# A nanobody against a Chloroflexota helix-turn-helix transcriptional regulator

Target, a helix-turn-helix transcriptional regulator from Chloroflexota: MILKNRLAELMAEYGRKTGNRLTQDDLSQETKVAQSTISAYVTNKVRRYDARIVETFLEFFGCNVTEFFVLDEGIAEDRQDEENGHRPQRVSQGQNA

Starting nanobody, numbered sequentially along its chain: QVQLQESGGGLVQAGGSLRLSCAASGRTSSNFAIGWFRQAPGKEREFVTAIYGSLGWTNYADSVKGRFTISRDNAKNTAYLQMNSLKPEDTAVYYCAGARGLSGDDPDDYEYWGQGTQVTVSS

Predicted structure:
Amino acid sequence: MILKNRLAELMAEYGRKTGNRLTQDDLSQETKVAQSTISAYVTNKVRRYDARIVETFLEFFGCNVTEFFVLDEGIAEDRQDEENGHRPQRVSQGQNA
Amino acid sequence: QVQLQESGGGLVQAGGSLRLSCAASGRTSSNFAIGWFRQAPGKEREFVTAIYGSLGWTNYADSVKGRFTISRDNAKNTAYLQMNSLKPEDTAVYYCAGARGLSGDDPDDYEYWGQGTQVTVSS
């Protein structure tokens, strides 16, 4: 399982509900979180989460931790961790594992 | 835990103006959304406008664009609805609504509601 965040999805929902596209720069201005950090969240390249930054996003979107984070049961990706977790072997004989 | 109180409704002639206020008390966040909805007799409650976040982004129903303006005074925790060029079809009870979460033009997105203020536009 891989921990991922839903910042991109939350930004899109904010835009849909308000009728105004929320850019990474807009979010940076609103939250005082650097745009490069927001980009890393949006692309799920963050390997270590800063609690203050996470709390800032929870407050901005008015969401719970469970709405912000998701456990992805898919293949372990090449993240910028020290070591990727070993993926389960791709099972060509088992379509639904 | 948040209470909303509307004021400023009344009777006005067509073409006139009114300004509604929505004072929020209790604990709000910097991204607390304030919306205005209205309901005329025999009609469903409809979205009028909302203001979101400290960016001051706004959304307006097509029927009020160019005539109504929403604004917010964060120091007073109060939102304002300036209604210009009023028409008889603007006659309704106007409700202030508030939300901490993601909200749009759907009344079900809003957690807190005022009691409403009557706006009557005579021809």

All structures and outcomes here were computed, so each verdict rests on a prediction rather than an assay.

## The CDR2 loop

The first variant was L55H+W57N. In the starting binder, Leu55 lay against the target's Glu30 and hydrogen-bonded to it through the backbone, while Trp57 covered the target's Tyr14, Asn20, Arg21, Leu22 and Asp26. Predicted binding was judged about equivalent, and the starting design remained the current lead. His55 added a hydrogen bond to Glu30, while Asn57 touched Asn20 and hydrogen-bonded to Tyr14. New polar bonds may have offset the lost ring surface.

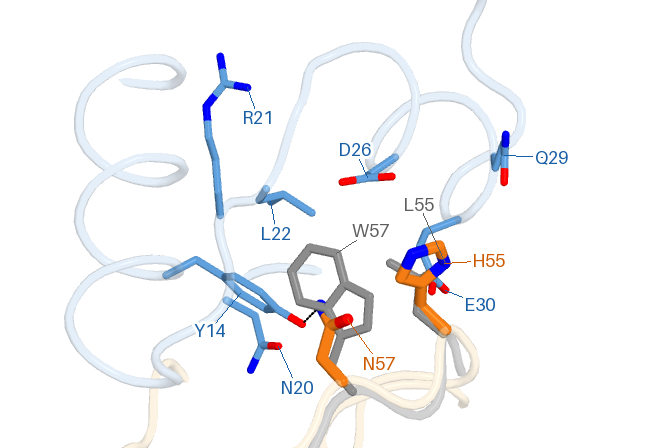
L55H+W57N near the target's Tyr14, Asn20 and Glu30, with old side chains in gray, new ones in orange and target residues in blue. These views use one predicted model apiece and draw its polar contacts as dashes; some don't hold up in repeat predictions, and the text doesn't count them.

W57F changed only the tryptophan that spanned the target's Tyr14 to Asp26 patch. Predicted binding went up sharply, and this variant became the current lead. Phe57 kept Tyr14, Asn20 and Asp26 but released Arg21 and Leu22. A compact, nonpolar ring probably seated more comfortably here than the larger indole, despite covering less of the target.

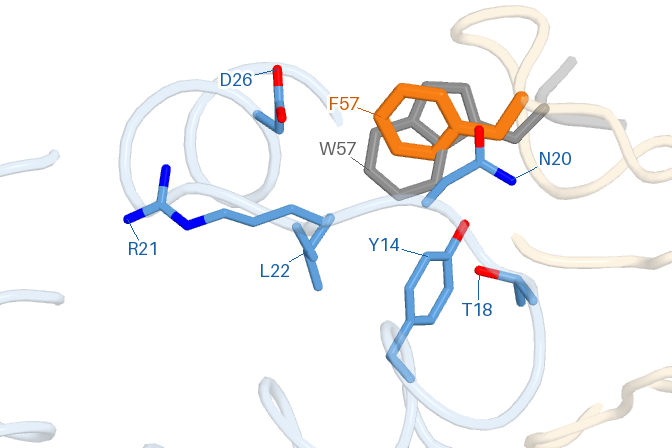
W57F beside the target's Tyr14, Asn20, Leu22 and Asp26.

L55Y replaced a leucine that now rested on the target's Asp26 as well as Glu30. The model suggested much weaker binding, and the substitution was dropped. Tyr55 preserved those contacts and added a hydrogen bond to the target's Gln29, so the contacts alone did not explain the decline. The rigid ring may have been awkward to accommodate.

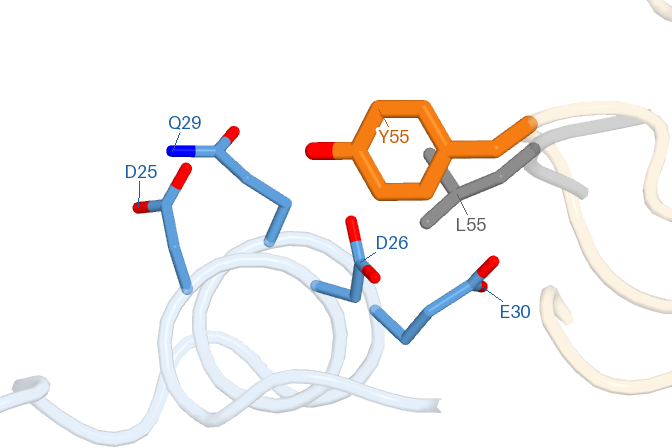
L55Y beside the target's Asp26, Gln29 and Glu30.

N31S+L55R changed the same leucine along with Asn31 in CDR1, which lay on the target's Phe60 and hydrogen-bonded to its backbone. Binding was predicted to be reduced, and the current lead stood. Ser31 bonded to the backbones of the target's Glu59 and Phe60. Arg55 bonded to Gln29 but left Asp26, forming no salt bridge despite the acidic surroundings. Elsewhere, binder Phe57 gained the target's Leu22 and binder Leu102 lost Phe61, hinting at a small shift that either substitution could have caused.

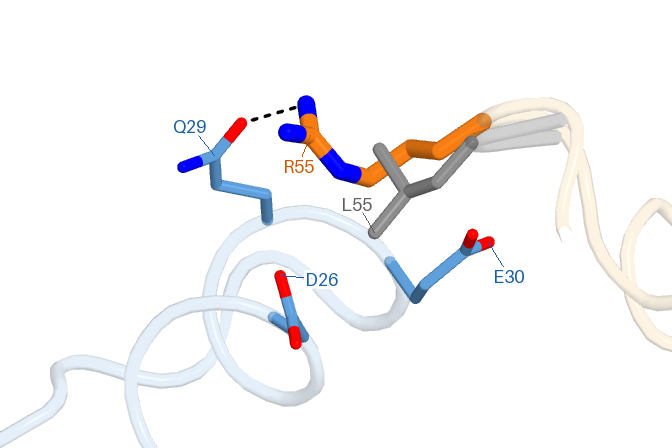
L55R beside the target's Asp26, Gln29 and Glu30.

## CDR2 and CDR3 along the target's helices

F57Y+S103Y added a hydroxyl to the ring lying on the target's Tyr14, Asn20 and Asp26, and enlarged a CDR3 serine that only grazed the target's Lys17 and Thr18. The pair severely hindered predicted binding and was discarded. No reliable pose emerged. Burial of the hydroxyl or crowding at position 103 might have been responsible.

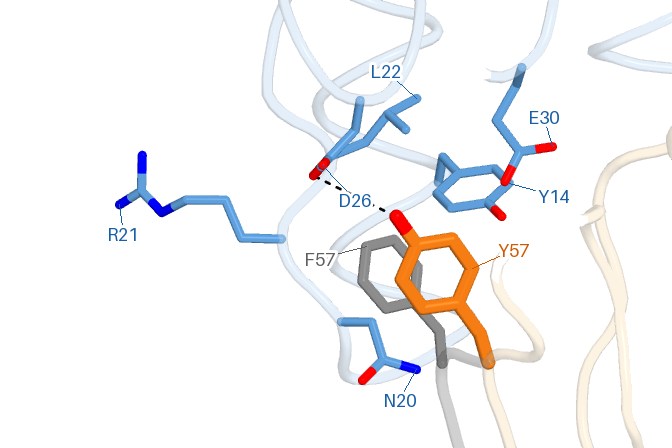
F57Y beside the target's Tyr14, Asn20 and Asp26.

L102E+D105N altered two CDR3 residues: Leu102, which sat against the target's Glu13, Tyr14 and Phe61, and Asp105, which brushed Lys17. Applied to the current lead, it strongly disfavored modelled binding and was set aside. Glu102 still touched both aromatic residues but brought its negative charge close to Glu13, while Asn105 remained peripheral. Repulsion in a site suited to hydrocarbon was the likeliest cause, although it was not tested separately.

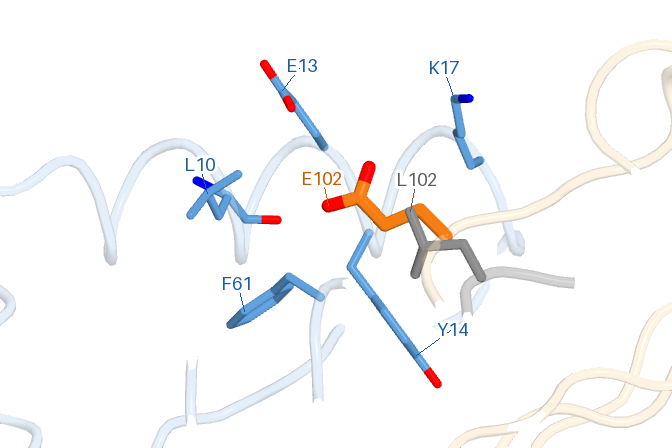
L102E among the target's Glu13, Tyr14 and Phe61.

L55E+D109F replaced the leucine on the target's Asp26 and Glu30, together with the CDR3 aspartate that formed a salt bridge with the target's Lys17. Predicted binding was judged far worse, and neither substitution was kept. The model could not place this binder with confidence. Both changes were plausible liabilities, since one put an acid among acids and the other removed the lysine's charged partner.

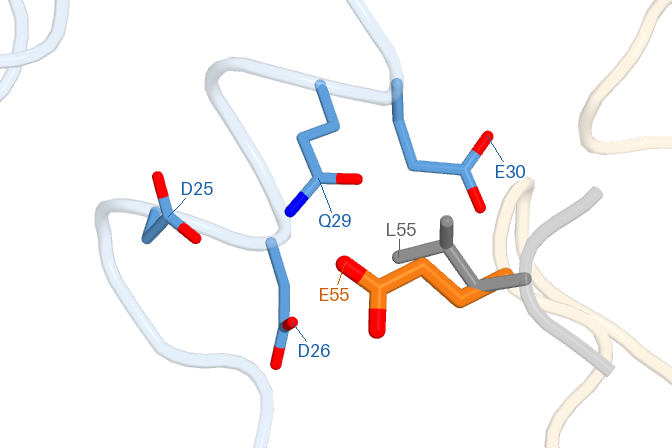
L55E near the target's Asp26, Gln29 and Glu30, with the variant laid onto the earlier design's pose.

F57E put a carboxylate in place of the ring that contacted the target's Tyr14, Asn20 and Asp26. Computed binding fell steeply, so Phe57 stayed. No dependable pose was found. Glutamate presumably gave up the ring's packing while bringing a like charge toward Asp26, a penalty that the neutral asparagine tried earlier would have escaped.

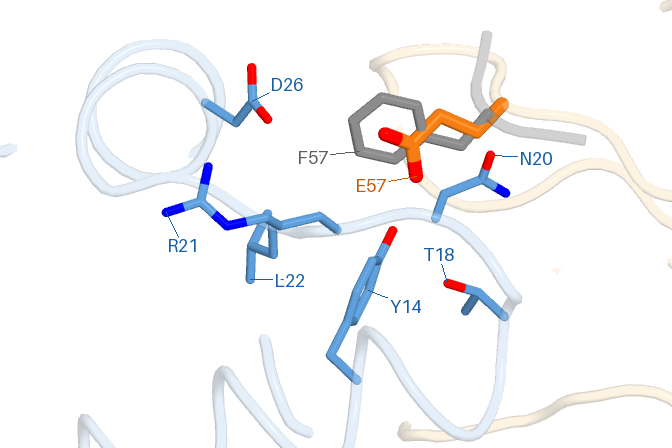
F57E beside the target's Tyr14, Leu22 and Asp26.

G53N+L55Y combined a side chain at Gly53, which scarcely reached the target's Glu30, with tyrosine in place of the leucine on Asp26 and Glu30. The pair was predicted to weaken binding greatly and was not retained. The binder's placement became uncertain. Because L55Y had already fared badly alone, little could be inferred about Asn53, except that it offered no rescue.

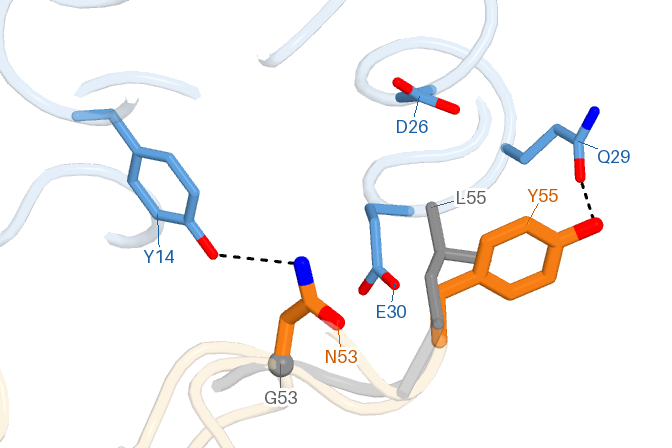
G53N+L55Y near the target's Asp26, Gln29 and Glu30.

S54I+L102I introduced isoleucine into both loops. Ser54 had hydrogen-bonded to the target's Glu30 through its side chain and backbone, and Leu102 had contacted the target's Glu13, Tyr14 and Phe61. With both applied, predicted binding was enhanced, and the variant became the current lead.

Ile54 kept only the backbone bond, showing that the serine hydroxyl was dispensable in this combination. Ile102 retained the leucine's partners, added Lys17 and formed a backbone-to-backbone hydrogen bond with Phe61. Binder Phe57 also reached the target's Leu22. Isoleucine branches closer to the backbone than leucine and may have settled CDR3 more snugly, but the gain could not be assigned to either substitution alone.

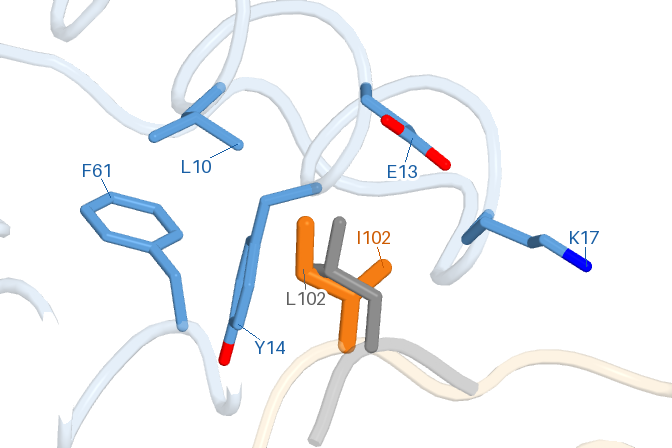
L102I among the target's Glu13, Tyr14, Lys17 and Phe61.

L55K+S103D placed charges at Leu55, now touching the target's Asp26, Gln29 and Glu30, and at Ser103, on the fringe of Lys17 and Thr18. The combination badly hindered predicted binding and was dropped. It yielded no trustworthy pose, although each new charge opposed one nearby on the target. The cost of stripping water from charged groups may have outweighed any attraction.

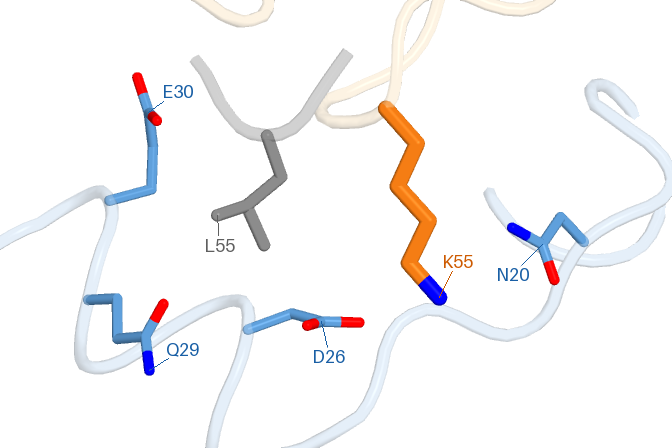
L55K beside the target's Asp26, Gln29 and Glu30.

## The surface around the target's Lys17 and Thr18

Y52N+I102A shortened the binder's Tyr52, which leaned on the target's Thr18, and Ile102, which contacted Glu13, Tyr14, Lys17 and Phe61. It disfavored computed binding, leaving the current lead in place. Asn52 still touched Thr18, and binder Phe57 picked up the target's Glu30. Ala102, however, lost Glu13 and Phe61, including the backbone hydrogen bond. An underfilled site at 102 was a reasonable explanation, though the missing ring at 52 could also have mattered.

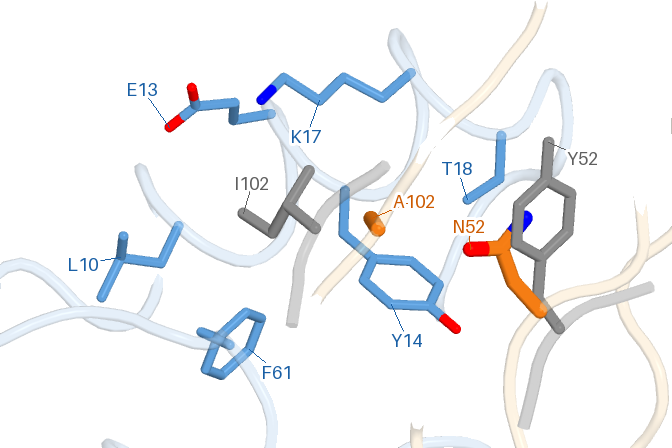
Y52N+I102A near the target's Glu13, Tyr14, Thr18 and Phe61.

Y52G+F57L removed the binder's ring on the target's Thr18 and made aliphatic the one on Tyr14, Asn20, Leu22 and Asp26. Its predicted binding was judged much worse, and it was discarded. The complex had no convincing arrangement. Lost flat packing surfaces, or a loop loosened by glycine, could have accounted for this.

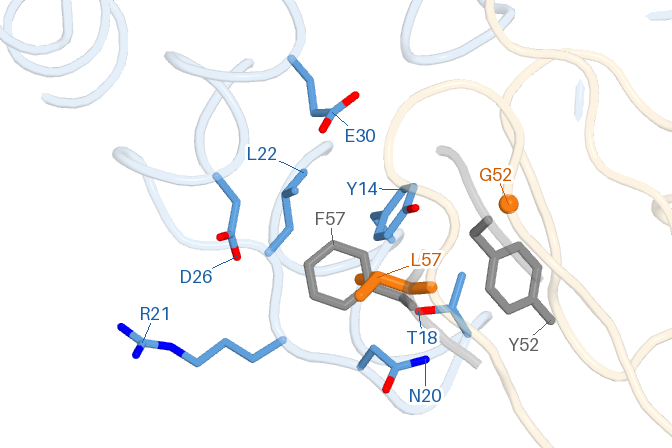
Y52G+F57L near the target's Tyr14, Thr18, Asn20 and Leu22.

Y52L+S103D changed the tyrosine on the target's Thr18 and the serine at the edge of Lys17 and Thr18. Modelled binding went down markedly, and the current lead was unchanged. Again the model settled on no reliable pose. Asp103 had now appeared in two such variants, which cast suspicion on it without clearing Leu52.

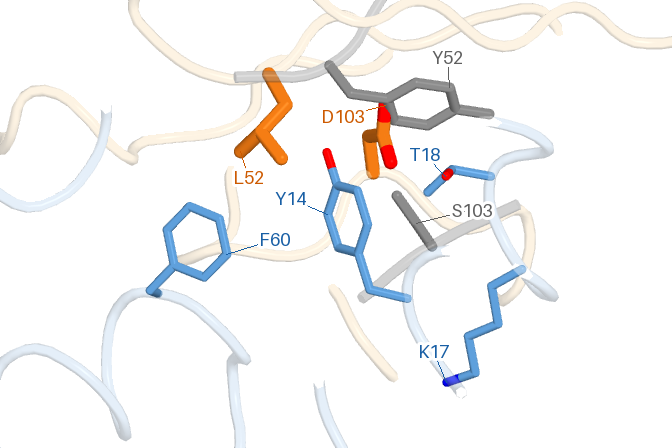
Y52L+S103D near the target's Tyr14, Lys17 and Thr18.

G104D+D105G swapped neighboring CDR3 residues that each only skimmed the target's Lys17. The prediction was for far weaker binding, so the swap was rejected. Asp104 pressed against Lys17 and Gly105 made no steady contact. Meanwhile, binder Asp109 lost its salt bridge to Lys17, and Ile102 lost the target's Glu13. Moving the glycine and the charge probably reshaped the loop at the expense of established interactions.

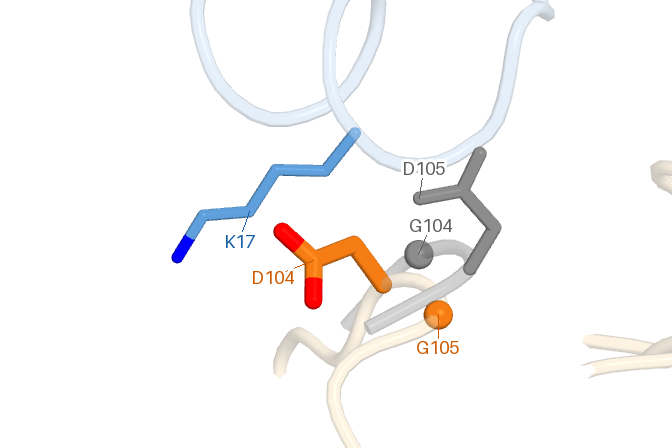
G104D+D105G beside the target's Lys17.

Y52W enlarged the aromatic side chain resting on the target's Thr18. Predicted binding was greatly reduced, and tyrosine was kept. With no confident placement of the binder, there were no contacts to explain why the indole fared poorly in this sequence.

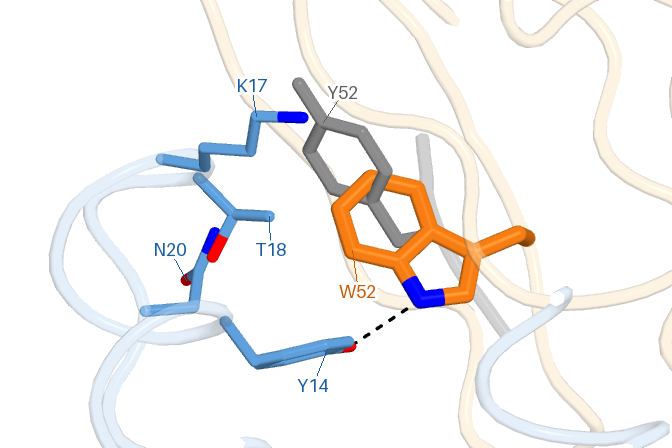
Y52W near the target's Tyr14, Lys17, Thr18 and Asn20.

## CDR1 and the neighboring loops

N31Y+G104A replaced the asparagine that lay on the target's Phe60 and bonded to its backbone, and the glycine just within reach of Lys17. The pair strongly hindered modelled binding and was not adopted. Binder Tyr31 spread over the target's Thr31, Glu59 and Phe60, trading the Phe60 backbone bond for one to the backbone of Glu30. Ala104 packed against Lys17. The added contact may not have repaid the loss of the original bond or of glycine's conformational freedom.

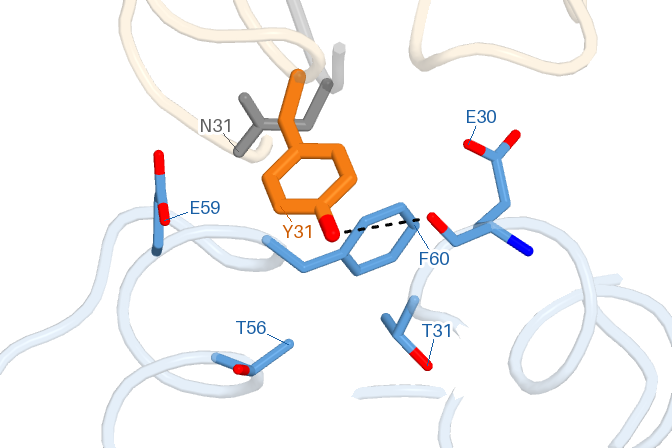
N31Y beside the target's Glu30, Thr31, Glu59 and Phe60.

T28I changed a CDR1 threonine that had no lasting contact with the target. Applied to the current lead, it was roughly neutral for predicted binding and was not carried forward. Ile28 likewise stayed clear of the target, so its extra hydrocarbon apparently had nothing to pack against.

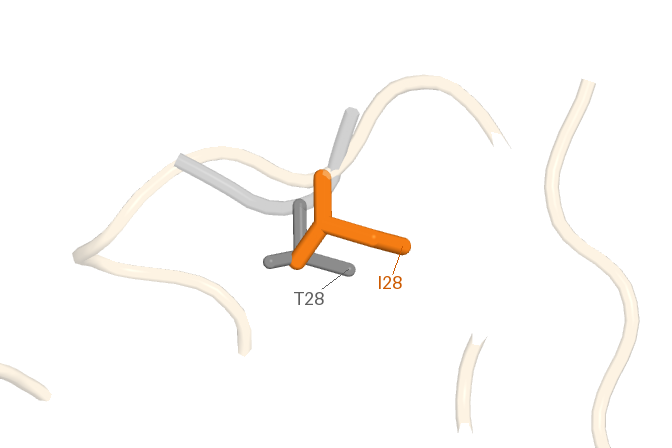
T28I, with no target residue close enough to be drawn.

Y52W+D105T enlarged the tyrosine on the target's Thr18 and neutralized the aspartate that brushed Lys17. Predicted binding was judged better, and this variant became the current lead. Trp52 packed on Thr18, Thr105 remained marginal to Lys17, and the binder's Asn59 gained a hydrogen bond to the Thr18 backbone. Since Y52W alone had fared very poorly, D105T made the difference in the tryptophan background. Its slight contact did not explain how, and an indirect effect on loop shape or charge was only a possibility. D105T was never tried alone.

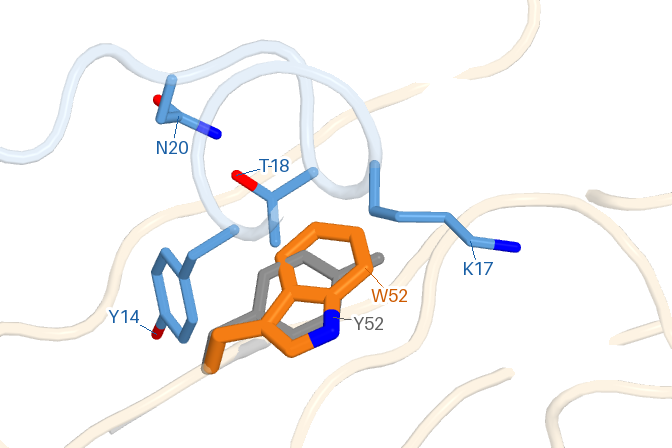
Y52W beside the target's Tyr14, Lys17, Thr18 and Asn20.

## What the predictions favored at this interface

The best design overall carried Y52W+S54I+W57F+L102I+D105T. It had a confidently modelled interface and was predicted to bind far better than the starting nanobody.

Its sequence: QVQLQESGGGLVQAGGSLRLSCAASGRTSSNFAIGWFRQAPGKEREFVTAIWGILGFTNYADSVKGRFTISRDNAKNTAYLQMNSLKPEDTAVYYCAGARGISGTDPDDYEYWGQGTQVTVSS

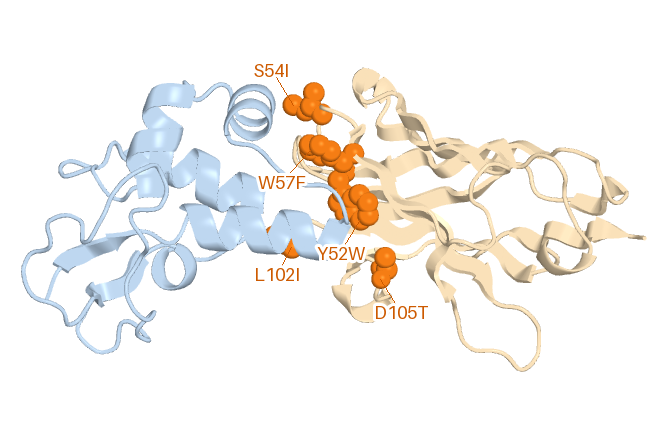
The whole final complex, with the target in pale blue, the binder in pale orange and side chains that differ from the start as orange spheres.

The predictions favored well-fitted nonpolar side chains on either side of the target's Tyr14. At binder position 57, phenylalanine against Tyr14, Asn20, Leu22 and Asp26 gave the clearest single gain. Position 102 suited a branched aliphatic residue reaching Phe61, with isoleucine adopted alongside Ile54. Leucine at 55 was never bettered against Asp26, Gln29 and Glu30, although histidine was tolerated in one pairing. The best designs kept an aromatic ring at 52 on Thr18, but tryptophan was favored only together with Thr105.

Polar anchors surrounded this packing. The binder's Asn31 bonded to the target's Phe60 backbone and Asp109 paired with Lys17. The backbones of binder residues 54 and 55 held Glu30, that of Thr58 held Asn20, and Asn59 reached the Thr18 backbone.

The predictions argued against glutamate at 57 and tyrosine at 55, each tested alone. On the less certain evidence of paired substitutions, they also disfavored either charge at 55, an acid or a very small residue at 102, bulk or an acid at 103, and replacement of Asn31, Gly104 or Asp109. Extra contacts and opposite charges did not reliably improve predicted binding, which appeared to depend more on side chains that fitted while leaving the anchors intact.